# Mutational analysis of a nanobody against a DUF4326 domain-containing protein

A loop phenylalanine marks the site addressed on the target, a DUF4326 domain-containing protein, and shares that surface with tyrosines, lysines and arginines. All structures and binding changes described here are computational predictions, not observations.

Target sequence: MGRAKERIHMAIIHSIIGSNQEPSTVVVNKYKEPYDVYIGRGSLWGNPYTVQEHGRELCIAMYEQYIRARLHQEPDLYLQLLELKGKRLGCFCKPKPCHGDVLVRLIQEYSN

Starting nanobody: QVQLQESGGGLVQPGGSLRLSCAASGFPVNKYEMYWVRQAPEKGLEWVSTIEYEEGDTYYKDSVKGRFTVSRDNAKNTLYLQMNSLKPEDAAQYYCARKVYIGGGKRTRDYRGQGTQVTVSS

Co-folded model of the target and the binder:
């Protein structure tokens, strides 16, 4: 009896705090999975560069330089970046690399 | 000014094919998330297909996947929907649309045309 109650209690705790207790910030394809925040073109987090013009690798590198410069110049943007922590960031890119991966890395970097 | 004009609808028998066109003006189709929606009588708008702006990847509602193909011709600034193996449940007014996110990405402003009617005889 006590062991069964303890297992149910631990199962409840794990459902609340298990893999979702400390959710990582992830980039998802908004046509394949639910998302919390849209990060594509037209959003605060959009990449002004295009894969069509620069290719995927350079486009992402250019985005990193761009967003880092904005974060140094705009205090409100830094606070808004931290608000993305633990959320599902929606764009079209996944499973391919995209600018959302930069955001995930920066959130970790600025969260210390 | 943004304008979209759909065409190519009509009457078709089950199993038949149609190709819808969406002529766009005022913006380049390859730089926006472009999509098809449809509305059957007494039903709401239903998403059908999207072509995205980065590499032109395409996405489909499950019920049309494998039968419908969305594409674009950037030189003609035109979006297409090739519909094969048509079924009675595909009968609807079809609209193309441009999705634009505003308000920091929390809202959208979609532009769409007047639509084109697809009728599938039973």
């Amino acid at each position: 009896m006590g062991r069964a109650k303890e297992r149910i209690h631990m199962a409840i705790i794990h459902s609340i705090i298990g893999s979702n207790q400390e959710p990582s910030t992830v980039v998802v394809n908004k046509y394949k999975e639910p998302y919390d925040v849209y990060i594509g073109r037209g959003s605060l987090w959009g990449n002004p560069y295009t894969v069509q013009e620069h290719g995927r690798e350079l486009c992402i590198a250019m985005y990193e330089q761009y967003i880092r410069a904005r974060l140094h110049q705009e205090p409100d943007l830094y606070l808004q970046l931290l608000e993305l922590k633990g959320k599902r960031l929606g764009c079209f890119c996944k499973p391919k690399p995209c600018h959302g991966d930069v955001l995930v890395r920066l959130i970790q970097e600025y969260s210390n | 000014q943004v304008q979209l004009q759909e065409s190519g609808g009509g009457l078709v028998q089950p199993g038949g094919s149609l190709r819808l066109s969406c002529a766009a003006s005022g913006f380049p189709v390859n730089k926006y998330e472009m999509y098809w929606v449809r509305q059957a009588p007494e039903k709401g708008l239903e998403w059908v297909s999207t072509i995205e702006y980065e590499e032109g990847d395409t996405y489909y509602k499950d019920s049309v996947k494998g039968r419908f193909t969305v594409s674009r011709d950037n030189a003609k600034n035109t979006l297409y929907l090739q519909m094969n193996s048509l079924k009675p449940e595909d009968a609807a007014q079809y609209y193309c649309a441009r999705k634009v996110y505003i308000g920091g990405g929390k809202r959208t402003r979609d532009y769409r045309g007047q639509g084109t009617q697809v009728t599938v005889s039973s």

Numbering is sequential along each chain and follows no antibody scheme. Each design is built on and compared with the parent sequence, the best obtained up to that point.

## 1. T50K+G105K

Binder Thr50 in CDR2 rests against target Tyr31, while Gly105 in CDR3 grazes target Tyr38, Gly42 and Ser43. Next to the parent sequence, T50K+G105K is predicted to bind far worse. The variant cannot be placed reliably on the target. Two long cationic side chains may crowd or repel this basic site, but their effects are not separable.

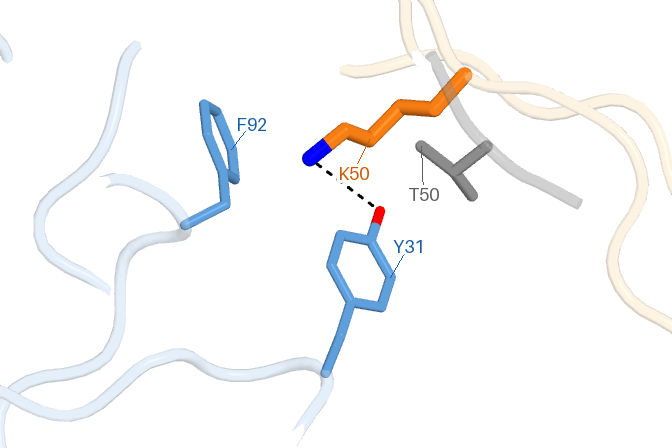
T50K near target Tyr31 and Phe92, with the old side chain gray, the new one orange and target residues blue. Only one of the repeated predictions is pictured each time, with dashes for its possible hydrogen bonds; the text counts only contacts that most of the models share.

## 2. Y53K

Binder Tyr53 in CDR2 lies against target Arg41 and Phe92, hydrogen-bonds to the Arg41 backbone, and bonds to target Gln52 through its own backbone. The computed outcome for Y53K is a large loss. No dependable binding mode emerges, plausibly because lysine removes the ring and brings positive charge beside the arginine.

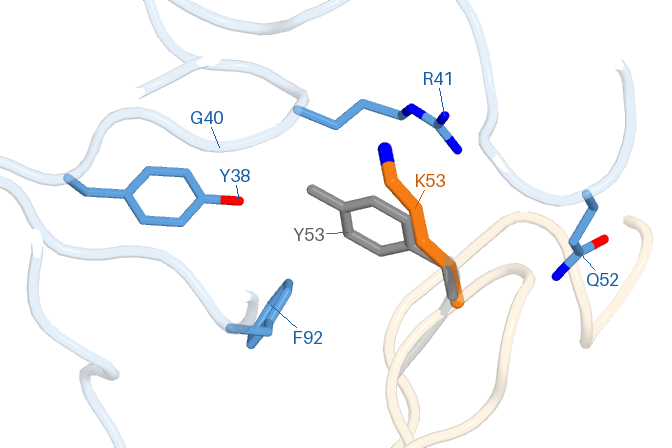
Y53K laid onto the parent pose, with target Tyr38, Arg41, Gln52 and Phe92.

## 3. Y53L

Leucine replaces the same binder tyrosine that meets target Arg41 and Phe92. With Y53L swapped in, the nanobody ends up a weaker binder in the model. Its placement is uncertain, but the loss suggests that hydrophobicity alone cannot replace a flat ring bearing a hydroxyl.

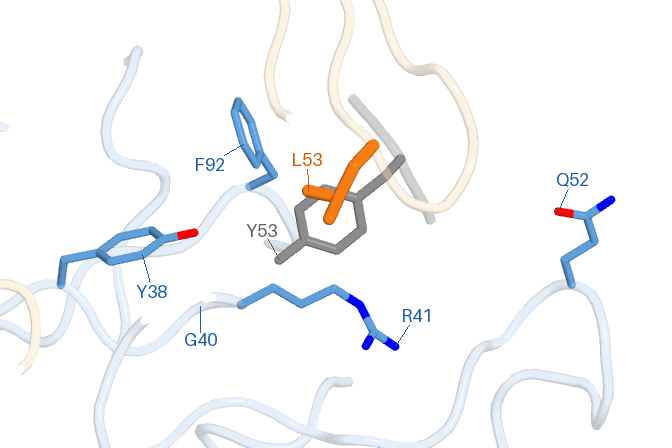
Y53L with target Tyr38, Arg41, Gln52 and Phe92.

## 4. K31E

Binder Lys31 in CDR1 hydrogen-bonds through its backbone to target Arg41. If K31E were made, binding would probably be improved. Glu31 keeps that bond and forms no salt bridge, so the likely benefit is a more suitable charge near the arginine. K31E is carried forward.

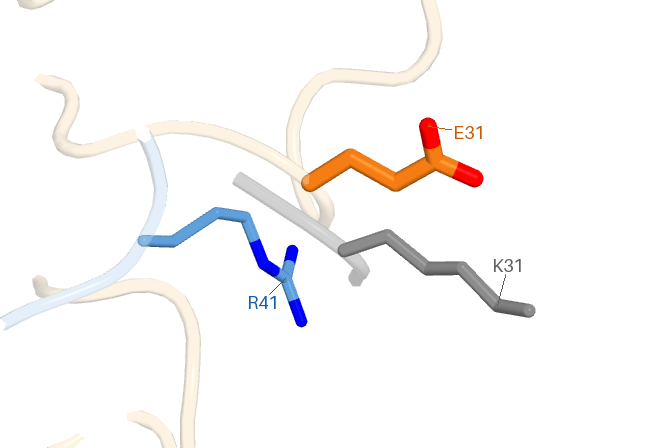
K31E beside target Arg41.

## 5. E54D

Binder Glu54 in CDR2 touches target Val51 and bonds through its backbone to target Gln52. The predicted annotation for E54D is affinity-enhancing. Asp54 contacts target Thr50 and Val51 and hydrogen-bonds to the backbone of Val51 and Gln52; binder Tyr101 also picks up contact with target Gly42. The shorter side chain appears to hold its carboxylate at a good distance from the main-chain amides. E54D joins the parent sequence.

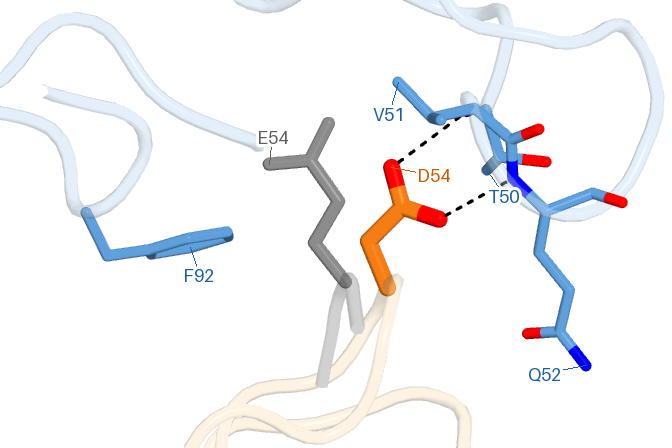
E54D with target Thr50, Val51, Gln52 and Phe92.

## 6. Y53E

Binder Tyr53 still contacts target Arg41 and Phe92 and bonds to the Arg41 backbone. With Y53E, modelled affinity decreases sharply. Glu53 touches both residues and forms a salt bridge with Arg41, but binder Glu31 loses its bond to that arginine. An ion pair apparently cannot make up for the tyrosine ring and its hydrogen bond.

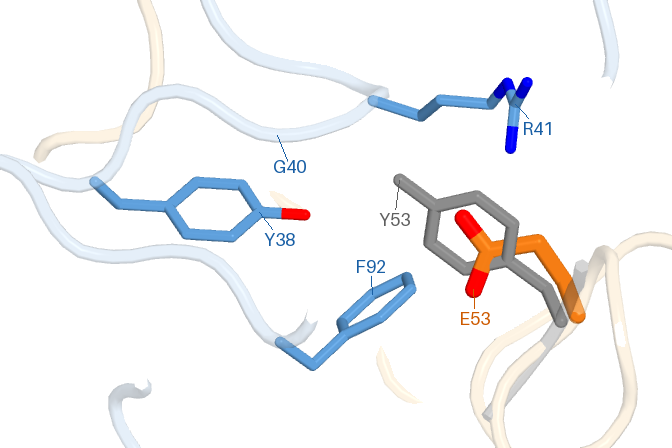
Y53E with target Tyr38, Gly40, Arg41 and Phe92.

## 7. E52I+Y101E

Binder Glu52 in CDR2 leans on target Phe92, while Tyr101 in CDR3 hydrogen-bonds to target Lys30 and touches Tyr38 and Gly42. Next to the parent sequence, E52I+Y101E is expected to bind far worse. Ile52 adds contact with target Tyr31, and Glu101 keeps the packing but not the hydrogen bond. Binder Lys99 now sits near the like-charged target Lys30, and binder Glu55 loses its salt bridge to target Lys96. These polar costs may outweigh the added packing, though neither mutation can be singled out.

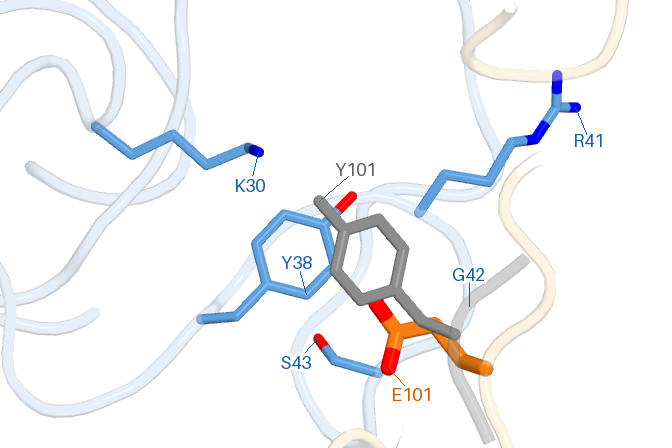
Y101E with target Lys30, Tyr38, Arg41 and Gly42.

## 8. E33W+D57Y

Binder Glu33 in CDR1 forms a salt bridge with target Lys30 and a hydrogen bond to target Tyr31; Asp57 in CDR2 only brushes target Lys96 in this model. The predicted outcome for E33W+D57Y is a large loss. The complex has no well-defined arrangement. Added bulk and the removal of two acids near lysines could both contribute.

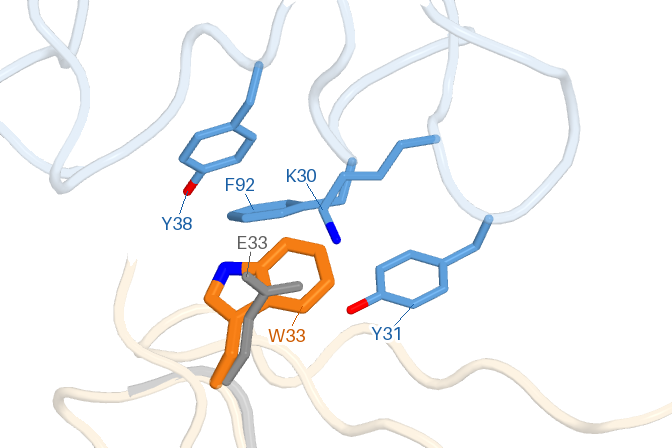
E33W laid onto the parent pose, with target Lys30, Tyr31, Tyr38 and Phe92.

## 9. D54F

Binder Asp54 touches target Thr50 and Val51 and bonds to the backbone of Val51 and Gln52. Swapping in D54F yields a weaker predicted binder. Phe54 retains only the Val51 contact. Binder Tyr53 gains a hydrogen bond to target Tyr38, but binder Trp47 and Tyr101 lose contact with target Tyr31 and Gly42, respectively. The likely cause is that a phenyl ring cannot reproduce the carboxylate's hydrogen bonds.

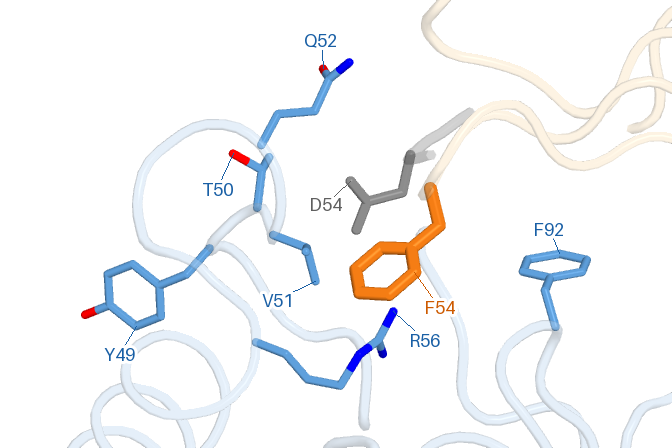
D54F with target Thr50, Val51, Gln52 and Phe92.

## 10. D54I

Isoleucine replaces binder Asp54, which is bonded to the target backbone at Val51 and Gln52. If D54I were made, binding would probably be compromised. Ile54 contacts target Val51 and Phe92, and the binder backbone at positions 53 and 54 bonds to target Gln52. These contacts seem a poor exchange for those of the aspartate side chain.

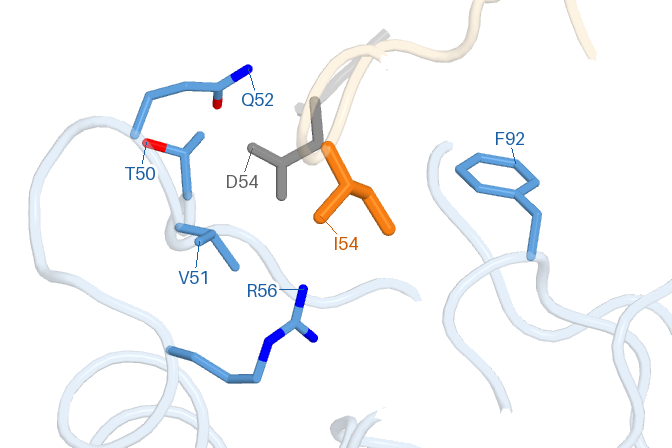
D54I with target Thr50, Val51, Gln52, Arg56 and Phe92.

## 11. E31K+K99L

Binder Glu31 bonds through its backbone to target Arg41, whereas Lys99 in CDR3 has no persistent target contact. The computed annotation for E31K+K99L is strongly affinity-reducing. Lys31 puts positive charge close to Arg41, and Leu99 only skims target Lys30. Repulsion at position 31 would agree with design 4, although K99L may share in the loss.

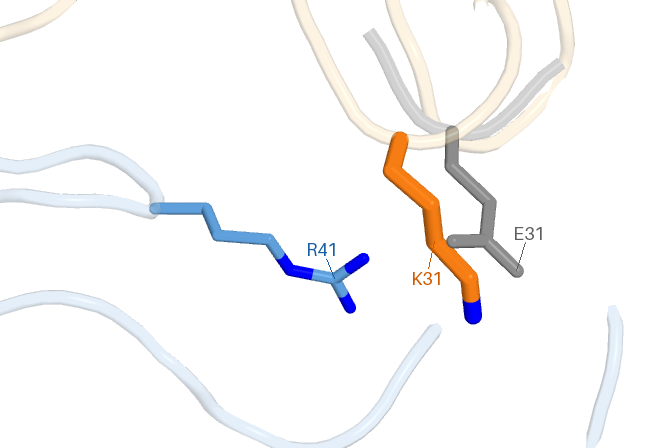
E31K beside target Arg41.

## 12. E55D

Binder Glu55 in CDR2 rests on target Val51 and forms salt bridges with target Arg56 and Lys96. With E55D, predicted affinity decreases. Asp55 keeps all these interactions, while binder Glu33 gains packing against target Tyr31 and binder Tyr101 leaves target Gly42. The contacts do not clearly explain the result; glutamate's longer reach may give better geometry.

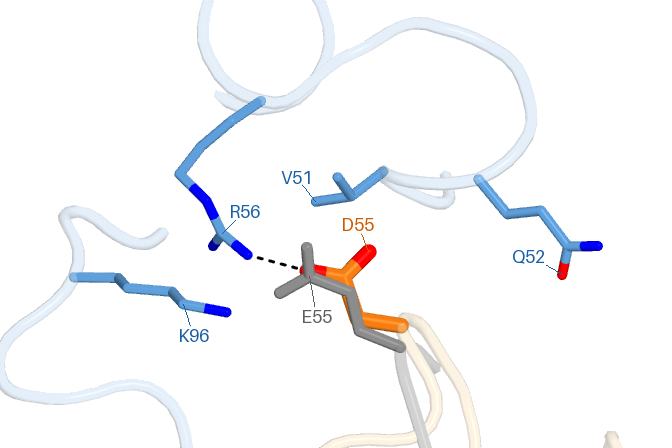
E55D with target Val51, Gln52, Arg56 and Lys96.

## 13. Y59F+R107E

Binder Tyr59 in CDR2 sits against target Tyr31 and Phe92 and hydrogen-bonds to target Asn29 and the Phe92 backbone. Binder Arg107 in CDR3 has no lasting target contact. Next to the parent sequence, Y59F+R107E is predicted to bind better. Phe59 keeps the ring contacts without the hydrogen bonds, and Glu107 likewise finds no steady partner. The hydroxyl may not repay the cost of shedding water, or the charge reversal may attract the basic site from a distance. Neither mutation is tested alone, and both are carried forward.

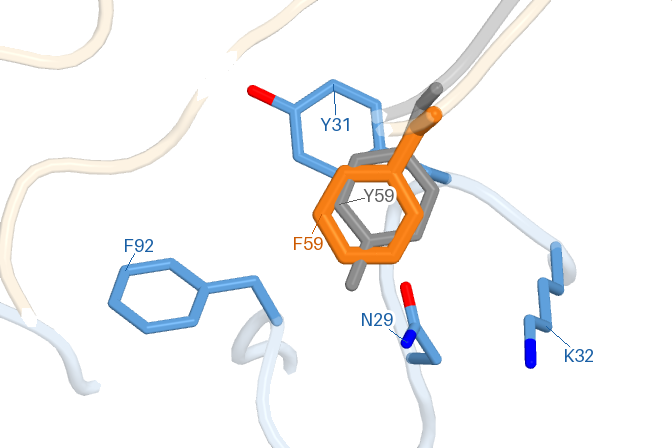
Y59F with target Asn29, Tyr31, Lys32 and Phe92.

## 14. E55Y

Binder Glu55 bridges target Arg56 and Lys96 while touching Val51. The modelled outcome for E55Y is a large loss. Tyr55 contacts target Val51 and Gln52 but forms no salt bridges. Binder Asp57 also loses its bridge to Lys96, and binder Tyr101 its bond to target Lys30. New hydrogen bonds from binder Glu33 and Tyr35 apparently fail to offset the missing charge pairs.

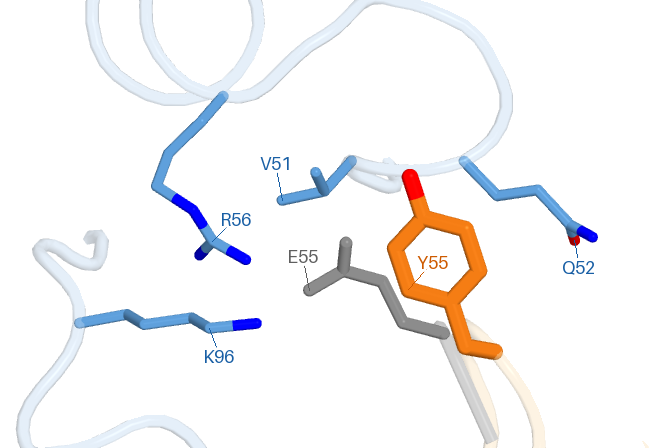
E55Y with target Val51, Gln52, Arg56 and Lys96.

## 15. D54I

In the current parent sequence, binder Asp54 touches target Thr50, Val51 and Phe92 and keeps its bonds to the target backbone. With D54I swapped in here, the nanobody ends up a far weaker binder in the prediction. Ile54 meets Val51 and Phe92 but makes no hydrogen bond. As in designs 9 and 10, nonpolar contact seems unable to replace the carboxylate.

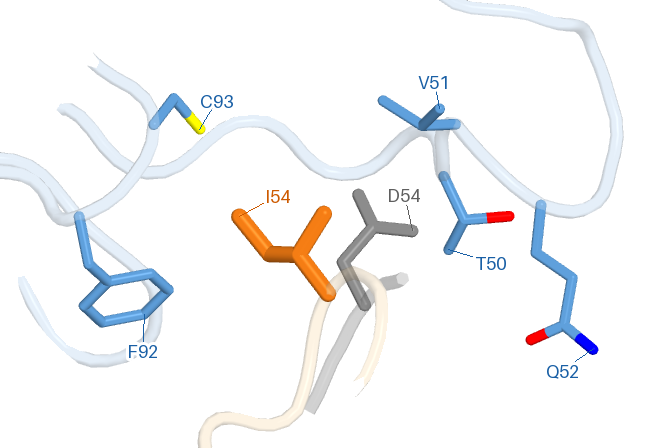
D54I with target Thr50, Val51, Gln52, Phe92 and Cys93.

## 16. E52N

Binder Glu52 lies against target Phe92. If E52N were made, binding would probably be weakened. Asn52 preserves that contact, so the contacts offer no clear explanation. Loss of negative charge near a basic surface is one possibility.

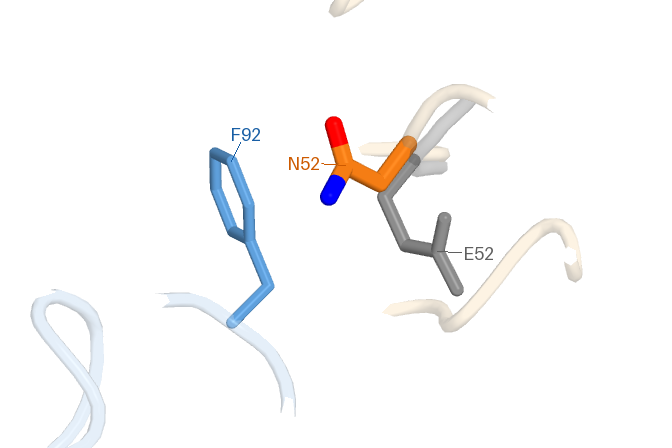
E52N beside target Phe92.

## 17. E52L+F59Y

Binder Glu52 and Phe59 both touch target Phe92, and Phe59 also meets target Tyr31. The predicted annotation for E52L+F59Y is strongly affinity-reducing. Leu52 stays against Phe92, while Tyr59 regains its bonds to target Asn29 and the Phe92 backbone but packs only against Tyr31. Binder Glu31 and Asp57 lose their links to target Arg41 and Lys96, respectively. The mutations are not separated, though the result fits a preference for glutamate at position 52, as do designs 7 and 16.

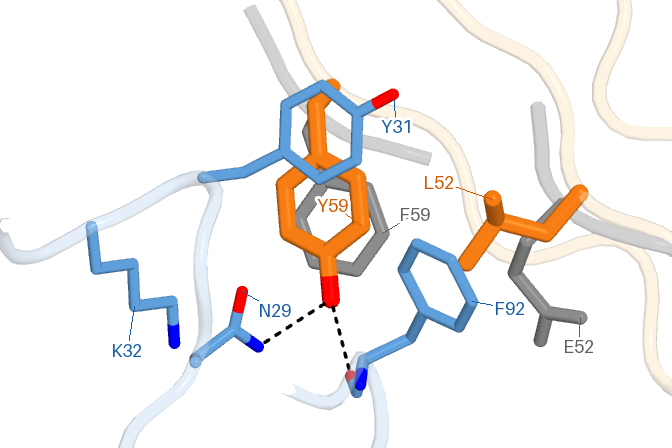
E52L+F59Y with target Asn29, Tyr31, Lys32 and Phe92.

## Final sequence and target preferences

Design 13 is the best overall. It carries K31E+E54D+Y59F+R107E and is predicted to bind far better than the starting nanobody, with a confidently modelled interface.

Final nanobody: QVQLQESGGGLVQPGGSLRLSCAASGFPVNEYEMYWVRQAPEKGLEWVSTIEYDEGDTFYKDSVKGRFTVSRDNAKNTLYLQMNSLKPEDAAQYYCARKVYIGGGKETRDYRGQGTQVTVSS

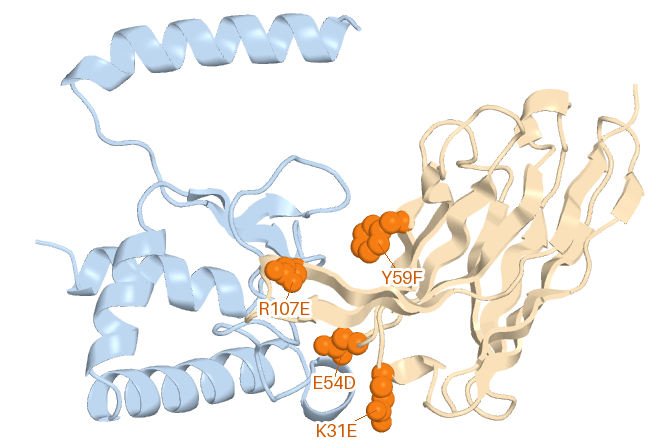
The final complex, with the target pale blue, the binder pale orange and side chains that differ from the start as orange spheres.

The predictions favor an acidic, aromatic binding surface centered on CDR2. They prefer tyrosine at binder position 53, against target Arg41 and Phe92, and a ring at 59 keeps contact with target Tyr31, with phenylalanine favored when accompanied by Glu107. The length of each acid matters: the shorter aspartate at 54 suits the target backbone at Val51 and Gln52, whereas the longer glutamate at 55 suits target Arg56 and Lys96. Glutamate is also preferred at binder positions 31 and 52, even without a salt bridge.

Binder Glu33 and Tyr101 engage target Lys30, binder Asp57 pairs with target Lys96, and binder Trp47 and Thr50 cover target Tyr31. These appear worth keeping, although none is mutated alone. The predictions disfavor added lysines, replacement of Tyr53, and exchange of interface acids for hydrophobic or aromatic side chains.